The target was the bacterial proteic killer suppression protein.

Target sequence: MIKSFRDRRTAAIARGTPSRKLPRDIQRTALKKLRQLEAATNLDDLRIPPGNRLEALRGNREGQHSIRINSQWRICFRFHDGDAHDVEIVDYH

Starting nanobody (VHH) binder, numbered sequentially along the chain: EVKLVESGGGLVQPGGSLRLSCAASGFNFRIEYMAWYRQTPGKQRDLVADIDSDGSTKYGDSVKGRFTISRDNTKNTVYLQMNSLKPEDTAVYYCTAIYTPLGDPNRLYLSWGQGTQVTVSS

Modelled complex:
Amino acid sequence: MIKSFRDRRTAAIARGTPSRKLPRDIQRTALKKLRQLEAATNLDDLRIPPGNRLEALRGNREGQHSIRINSQWRICFRFHDGDAHDVEIVDYH
Amino acid sequence: EVKLVESGGGLVQPGGSLRLSCAASGFNFRIEYMAWYRQTPGKQRDLVADIDSDGSTKYGDSVKGRFTISRDNTKNTVYLQMNSLKPEDTAVYYCTAIYTPLGDPNRLYLSWGQGTQVTVSS
Repeated sequence: MIKSFRDRRTAAIARGTPSRKLPRDIQRTALKKLRQLEAATNLDDLRIPPGNRLEALRGNREGQHSIRINSQWRICFRFHDGDAHDVEIVDYH
Repeated sequence: EVKLVESGGGLVQPGGSLRLSCAASGFNFRIEYMAWYRQTPGKQRDLVADIDSDGSTKYGDSVKGRFTISRDNTKNTVYLQMNSLKPEDTAVYYCTAIYTPLGDPNRLYLSWGQGTQVTVSS
């Protein structure tokens, strides 16, 4: 389950509200991915579909994971005890 | 941490009514958003109704015109008035809230209640 969001724009997308602070063309896919993250009970659930490209992050985001929205945008989060924390839509270009 | 407690579920005949309540409690928080979701076994949680801090509401298509969400900000409580209940409305109803700690207004937290059973059967 998702327990927290890093920012208001991510929380808005998760509740089905359009955000002016994100590209219009990613928001439907972002919501779909957030629903997959909500349903996940362990980290390995997120390896499917393989387009998620589940990745453990390093450096300034050590302890986080990401799944891809597209080639540029990702959802970053911490995952422990079956829950996702600090969920954030991030520009990774 | 904010805790959510639902009440008002039960068994009701088709065409009947129920009123659900959900009270939020905790220290030094502001509620941004409250909603009701419902879930049947083996399915995802579906949005039933939500209410934003400005009073704006949204409803799931299957409940529009039959259900009404309302909010009492002085009590941090959300209500769901359910009228013209159908067997298809049988589910566990979950309250949820998005809130901010007053000391950290840039971080948003999501809380869920334990759920209350609504059963619509003759």

All structures and effects on binding described here were computational predictions, and none was measured.

In the E32Y+I98S variant, the binder's predicted hold on the target was far weaker than that of the starting design. E32, in the binder's CDR1, had formed a salt bridge with target R8, while I98 in CDR3 had only grazed target F5. With both replaced, the binder could not be placed reliably on the target. Losing the negative charge opposite R8 was a plausible cause, but serine at 98 also removed hydrophobic bulk from the base of CDR3, and the two effects could not be separated. The starting design remained the current lead.

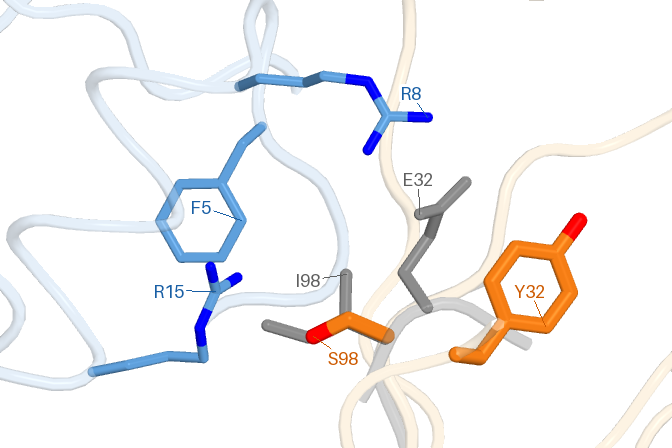
Binder substitutions E32Y+I98S are shown with target F5, R8 and R15, with old side chains in gray, new ones in orange and target residues in blue. Here and below, any dashes link polar atoms that lie close in one sampled model; the text counts only contacts that most of the models share.

The L110D variant was one to drop, predicted to bind far worse than the current lead. In CDR3, L110 had rested against target I2 and F5 while its backbone hydrogen-bonded to that of target K3. The aspartate version had no dependable binding geometry. A short, charged side chain is costly to pull out of water, and it probably could not stand in for leucine against these nonpolar residues.

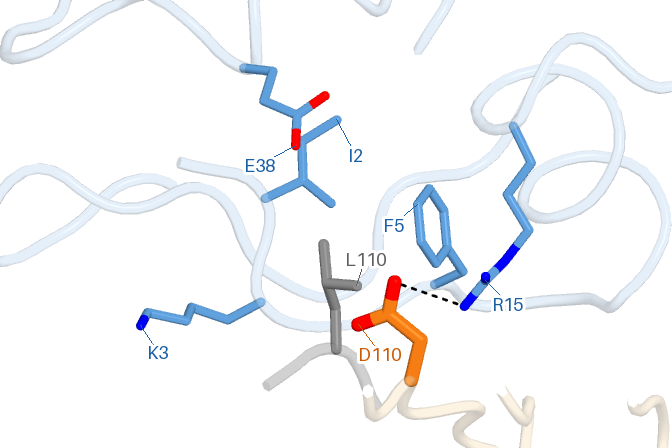
Binder substitution L110D is shown with target I2, K3, F5, R15 and E38.

For E32T+P105Y, the computed verdict was that binding worsened greatly. The pair removed the salt bridge from binder E32 to target R8 and replaced P105, a CDR3 residue whose backbone had hydrogen-bonded to the same arginine. No trustworthy arrangement of the complex emerged. Tyrosine could in principle keep a backbone hydrogen bond, but it lacks the ring constraint with which proline may have shaped the loop. Either substitution could have disturbed the grip on R8, and neither was kept.

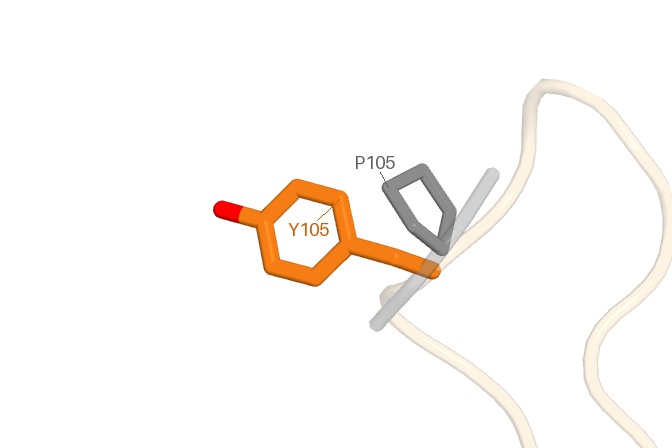
Binder substitution P105Y is shown, with no target residue close enough to be drawn.

After T100Q+R107Y, binding was predicted to be far worse than that of the current lead. Both positions lay in CDR3, where T100 had made only marginal contact with target R8, and R107 had formed a salt bridge with target D86 while sitting near the like charge of target R6. Tyrosine would remove that repulsion but also the salt bridge, which may have been a poor trade. The variant's position on the target was too uncertain to check this, and the glutamine could have shared the blame.

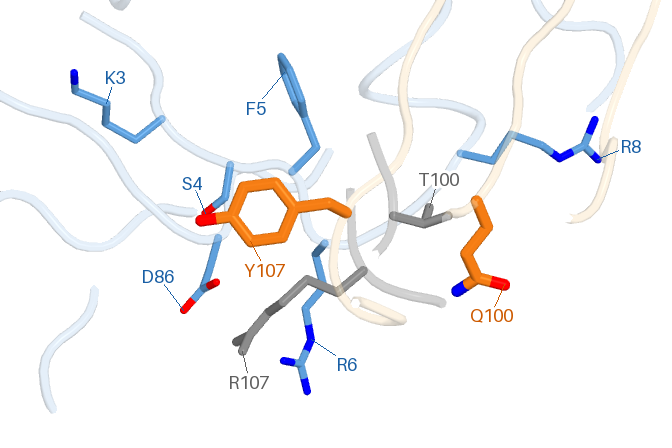
Binder substitutions T100Q+R107Y are shown with target residues including R6, R8 and D86.

Engagement of the target by the N106G+L110V variant intensified greatly in the prediction. In CDR3, G106 only brushed target R6 and D7, as the asparagine had. V110 kept the backbone pairing with target K3 and packed against K3 and F5, where leucine had packed against I2 and F5. Valine is branched close to the backbone and favors an extended strand, so it may have steadied that pairing, while glycine may have let the loop turn with less strain. The modest contact changes did not account for so large a gain, and neither substitution could be credited alone. Both were carried forward in the new current lead.

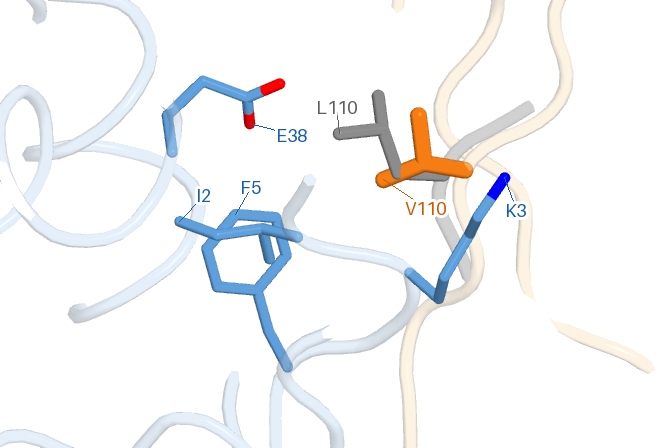
Binder substitution L110V is shown with target I2, K3, F5 and E38.

With Y33T, the binder's modelled hold on the target was much weaker. Y33 in CDR1 had lain against target R15, whereas threonine hardly reached it. An aromatic ring offers a broad face to an arginine side chain, and losing that surface probably caused the decline. Binder Q44 picked up hydrogen bonding and packing with target R35, away from the main site, but this did not compensate, and the tyrosine stayed.

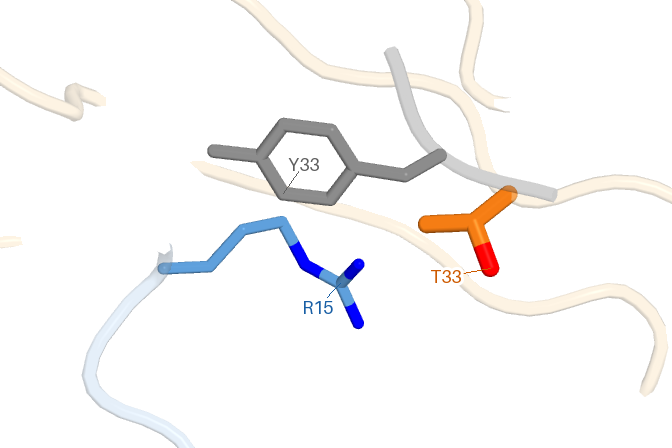
Binder substitution Y33T is shown with target R15.

The K58R variant was a keeper, expected to bind the target better than the current lead. K58 in CDR2 had hydrogen-bonded to the backbone of target R15, and arginine reached the backbone of both R15 and G16. Since the charge was unchanged, the benefit probably came from the wider guanidinium group, which can donate hydrogen bonds to neighboring carbonyls at once. K58R joined N106G+L110V in the current lead.

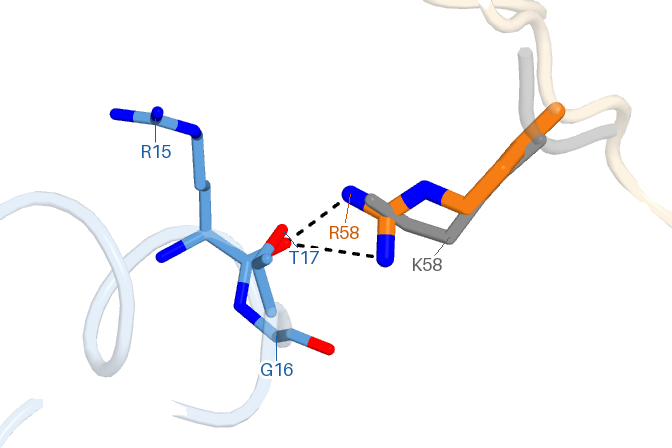
Binder substitution K58R is shown with target R15, G16 and T17.

The verdict on R58K+V110K was a large fall in predicted binding. Returning binder position 58 to lysine gave up the bond to the target G16 backbone and undid the preceding gain. K110 kept the backbone pairing with target K3 and the packing with F5, lost the packing with K3, and formed a salt bridge with target E38. Binder W112 also gained contact with E38, and binder L108 shifted its packing from target D7 to F5. The reversion likely explained part of the loss, and a charge beside the nonpolar F5 may have added the rest. The current lead stood.

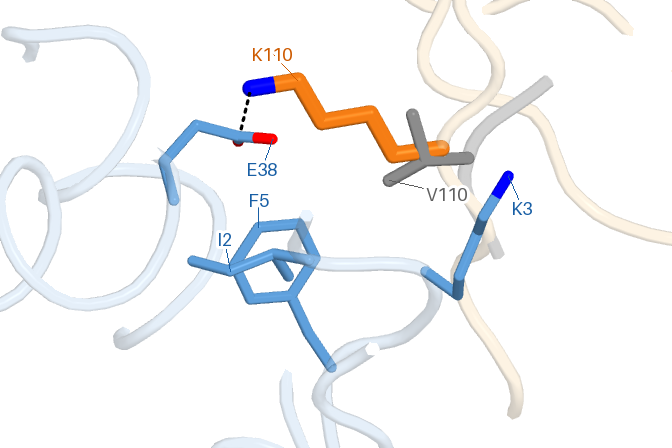
Binder substitution V110K is shown with target I2, K3, F5 and E38.

Computed binding after T100E was better than that of the current lead. Threonine at this CDR3 position had scarcely touched target R8, but the longer, negatively charged glutamate formed a salt bridge with it. Nearby, binder R107 gained packing against target R6, and binder L108 exchanged its contact with target D7 for F5 and A11. Charge pairing with the helical R8 was the likeliest source of the gain, perhaps helped by a closer seating of the loop. T100E was added to the current lead.

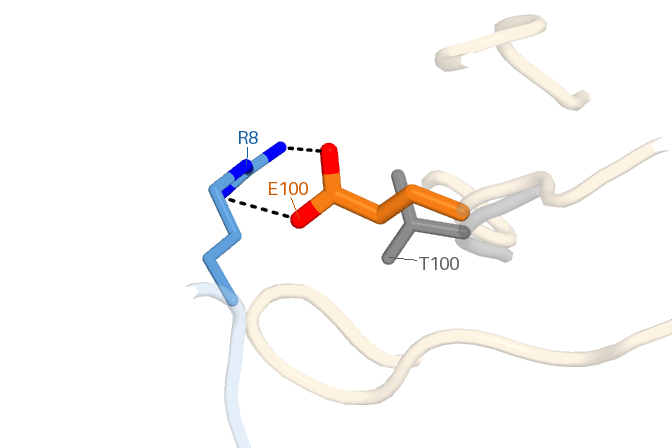
Binder substitution T100E is shown with target R8.

Predicted engagement of the target by the G106Y variant waned. Binder G106 had been in light contact with target R6, D7 and R8, and tyrosine, for all its size, only skimmed R6 and D7. Binder L108 meanwhile lost its packing with target F5 and A11. This suggested that position 106 mattered through the shape of CDR3, since glycine allows backbone angles that are unfavorable for other residues. The glycine was retained.

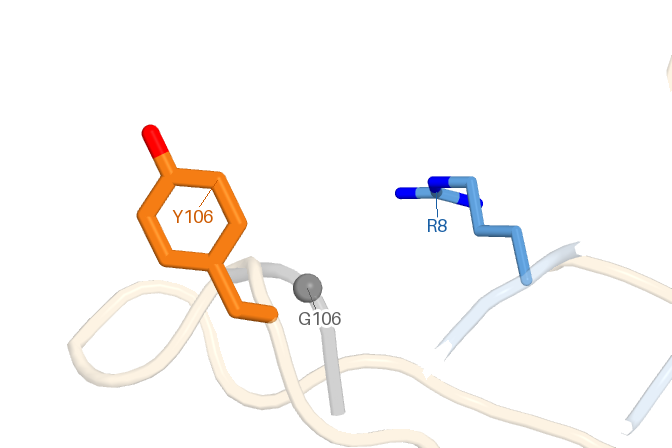
Binder substitution G106Y is shown with target R8.

In the R58E variant, the binder's hold was computed to be far weaker. The hydrogen bonds from R58 to the backbone of target R15 and G16 disappeared, and glutamate found no lasting contact in their place. Binder L108 also came away from target F5 and A11. Although an acid near an arginine might look attractive, this position had been binding the backbone, and a carboxylate cannot donate hydrogen bonds to carbonyls. That would fit the predicted order of arginine, then lysine, then glutamate.

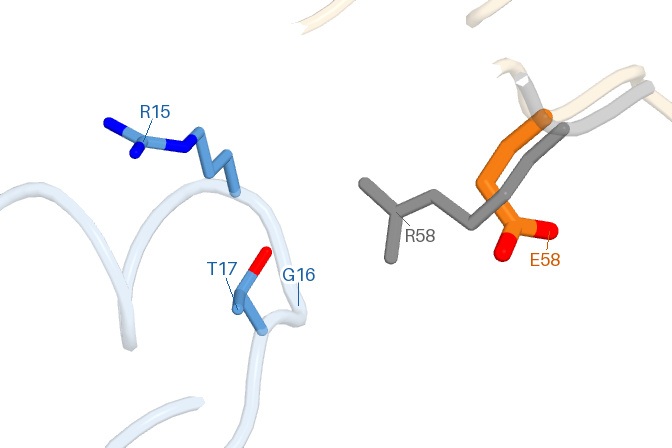
Binder substitution R58E is shown with target R15, G16 and T17.

The Y33V variant was set aside, as it was predicted to bind worse. Valine still packed against target R15, but the surrounding contacts rearranged. Binder D50 replaced D52 as a salt-bridge partner of R15, and binder I98 came to rest against that arginine. Binder R58 lost its bond to target G16 and sat near the like charge of R15, while binder L108 lost its packing with target F5. Together with Y33T, this suggested that a small side chain could not hold R15 in place as the ring did.

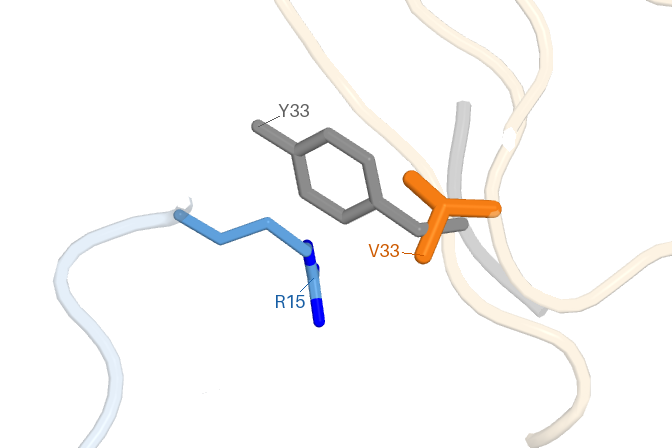
Binder substitution Y33V is shown with target R15.

For G106D, the modelled verdict was that binding worsened. Aspartate made only glancing contact with target F5, R6 and D7, much as glycine had with R6, D7 and R8, and it formed no salt bridge with either arginine. The contacts did not explain the loss. As with tyrosine, a preference for glycine in this bend of CDR3 was a reasonable inference, and the current lead was unchanged.

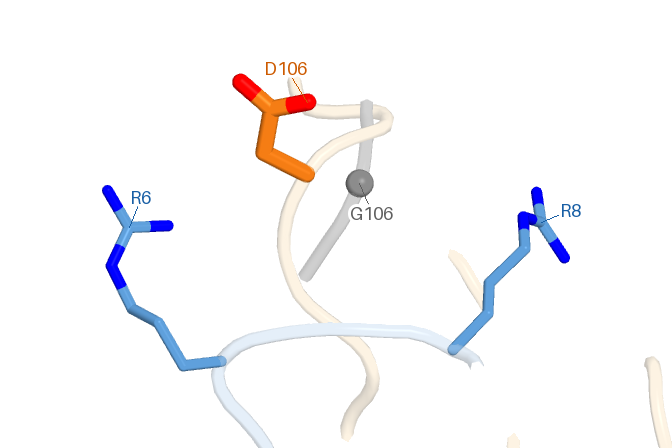
Binder substitution G106D is shown with target R6 and R8.

After V110Q, binding was expected to be worse than that of the current lead. Glutamine preserved the backbone hydrogen bonding with target K3 but lost valine's packing against target K3 and F5. Backbone pairing therefore seemed to be only part of this position's contribution, with the remainder coming from a nonpolar side chain fitted against the target.

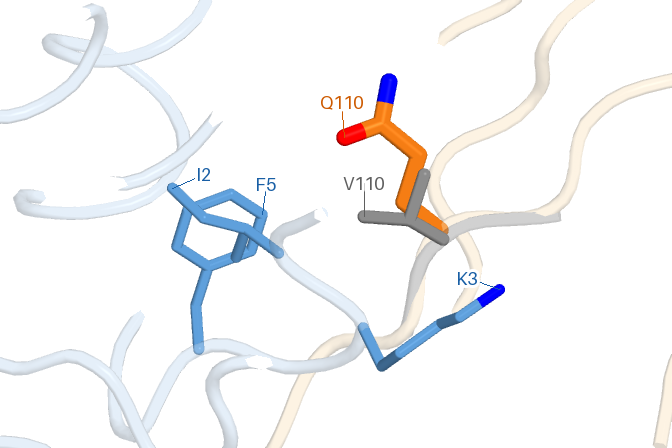
Binder substitution V110Q is shown with target I2, K3 and F5.

Engagement of the target by the V110R variant was predicted to wane sharply. Arginine kept the backbone pairing with target K3 and reached target E38 to form a salt bridge, but it gave up the packing with K3 and F5. As in the variant carrying lysine here, an ion pair with E38 came with a large loss, this time with no accompanying substitution. A salt bridge at the end of a long, flexible side chain was apparently worth less than compact hydrophobic contact, and valine stayed.

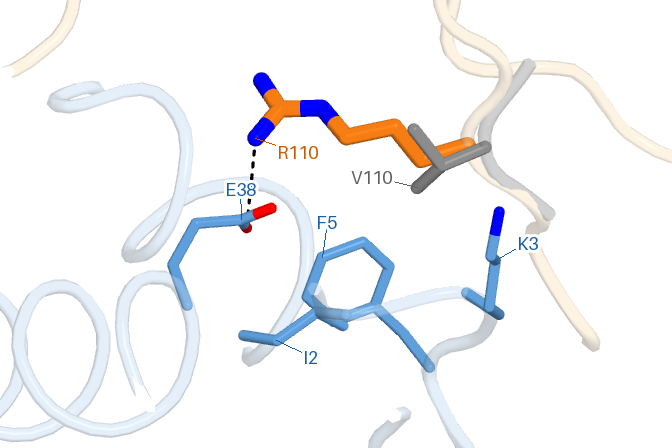
Binder substitution V110R is shown with target I2, K3, F5 and E38.

In the D52Y+G106D variant, the binder's predicted hold on the target was much weaker. D52 in CDR2 had formed a salt bridge with target R15 and a hydrogen bond with target T17. Tyrosine still bonded to T17 and also packed against it, but the salt bridge was gone, and binder D106 again only grazed target F5, R6 and D7. New contacts from binder R58 to T17 and binder I98 to R15 came alongside lost packing from binder R107 to target R6 and from binder L108 to target F5 and A11. Because G106D alone had cost less, D52Y probably deepened the loss by removing a charge partner of R15. Neither substitution was kept.

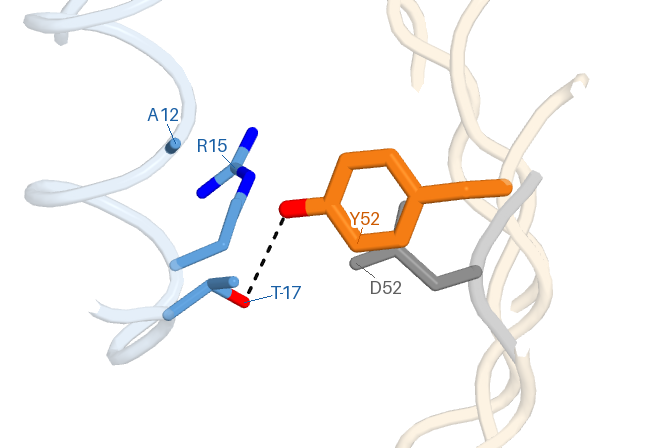
Binder substitution D52Y is shown with target A12, R15 and T17.

The best design overall carried K58R+T100E+N106G+L110V. It was predicted to bind far better than the starting design, and its interface was modelled with confidence.

Final binder sequence: EVKLVESGGGLVQPGGSLRLSCAASGFNFRIEYMAWYRQTPGKQRDLVADIDSDGSTRYGDSVKGRFTISRDNTKNTVYLQMNSLKPEDTAVYYCTAIYEPLGDPGRLYVSWGQGTQVTVSS

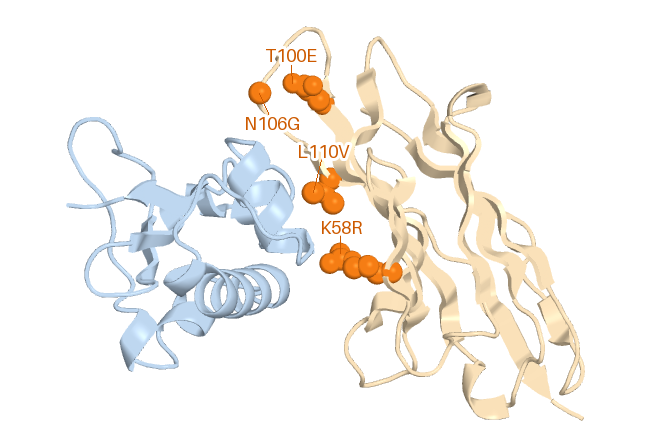
The whole final complex is shown with the target in pale blue, the binder in pale orange and the K58R+T100E+N106G+L110V side chains as orange spheres.

The predictions favored a binder whose CDR3 ran along the target's N-terminal segment, with binder L108 and V110 pairing backbone to backbone with target F5 and K3. Position 110 did best with a compact hydrophobic side chain, and polar or charged replacements fared worse even when they reached target E38. Glycine was preferred to tyrosine or aspartate at binder position 106, despite making little contact. Binder R107, Y109 and W112 met target D86, S4 and M1, respectively, although R107 was changed only as part of a pair, and L108, Y109 and W112 were never varied.

The rest of the favored interface centered on the target's helical arginines. Target R8 was served by acids at binder positions 32 and 100. Target R15 was held by the ring of binder Y33 and by binder E32 and D52, while arginine was the best hydrogen-bond donor tried at binder position 58 for the backbone of R15 and G16. The predictions argued against shrinking the ring at 33, putting an acid at 58, removing the acids around these arginines, or trading the hydrophobic contact at 110 for a salt bridge.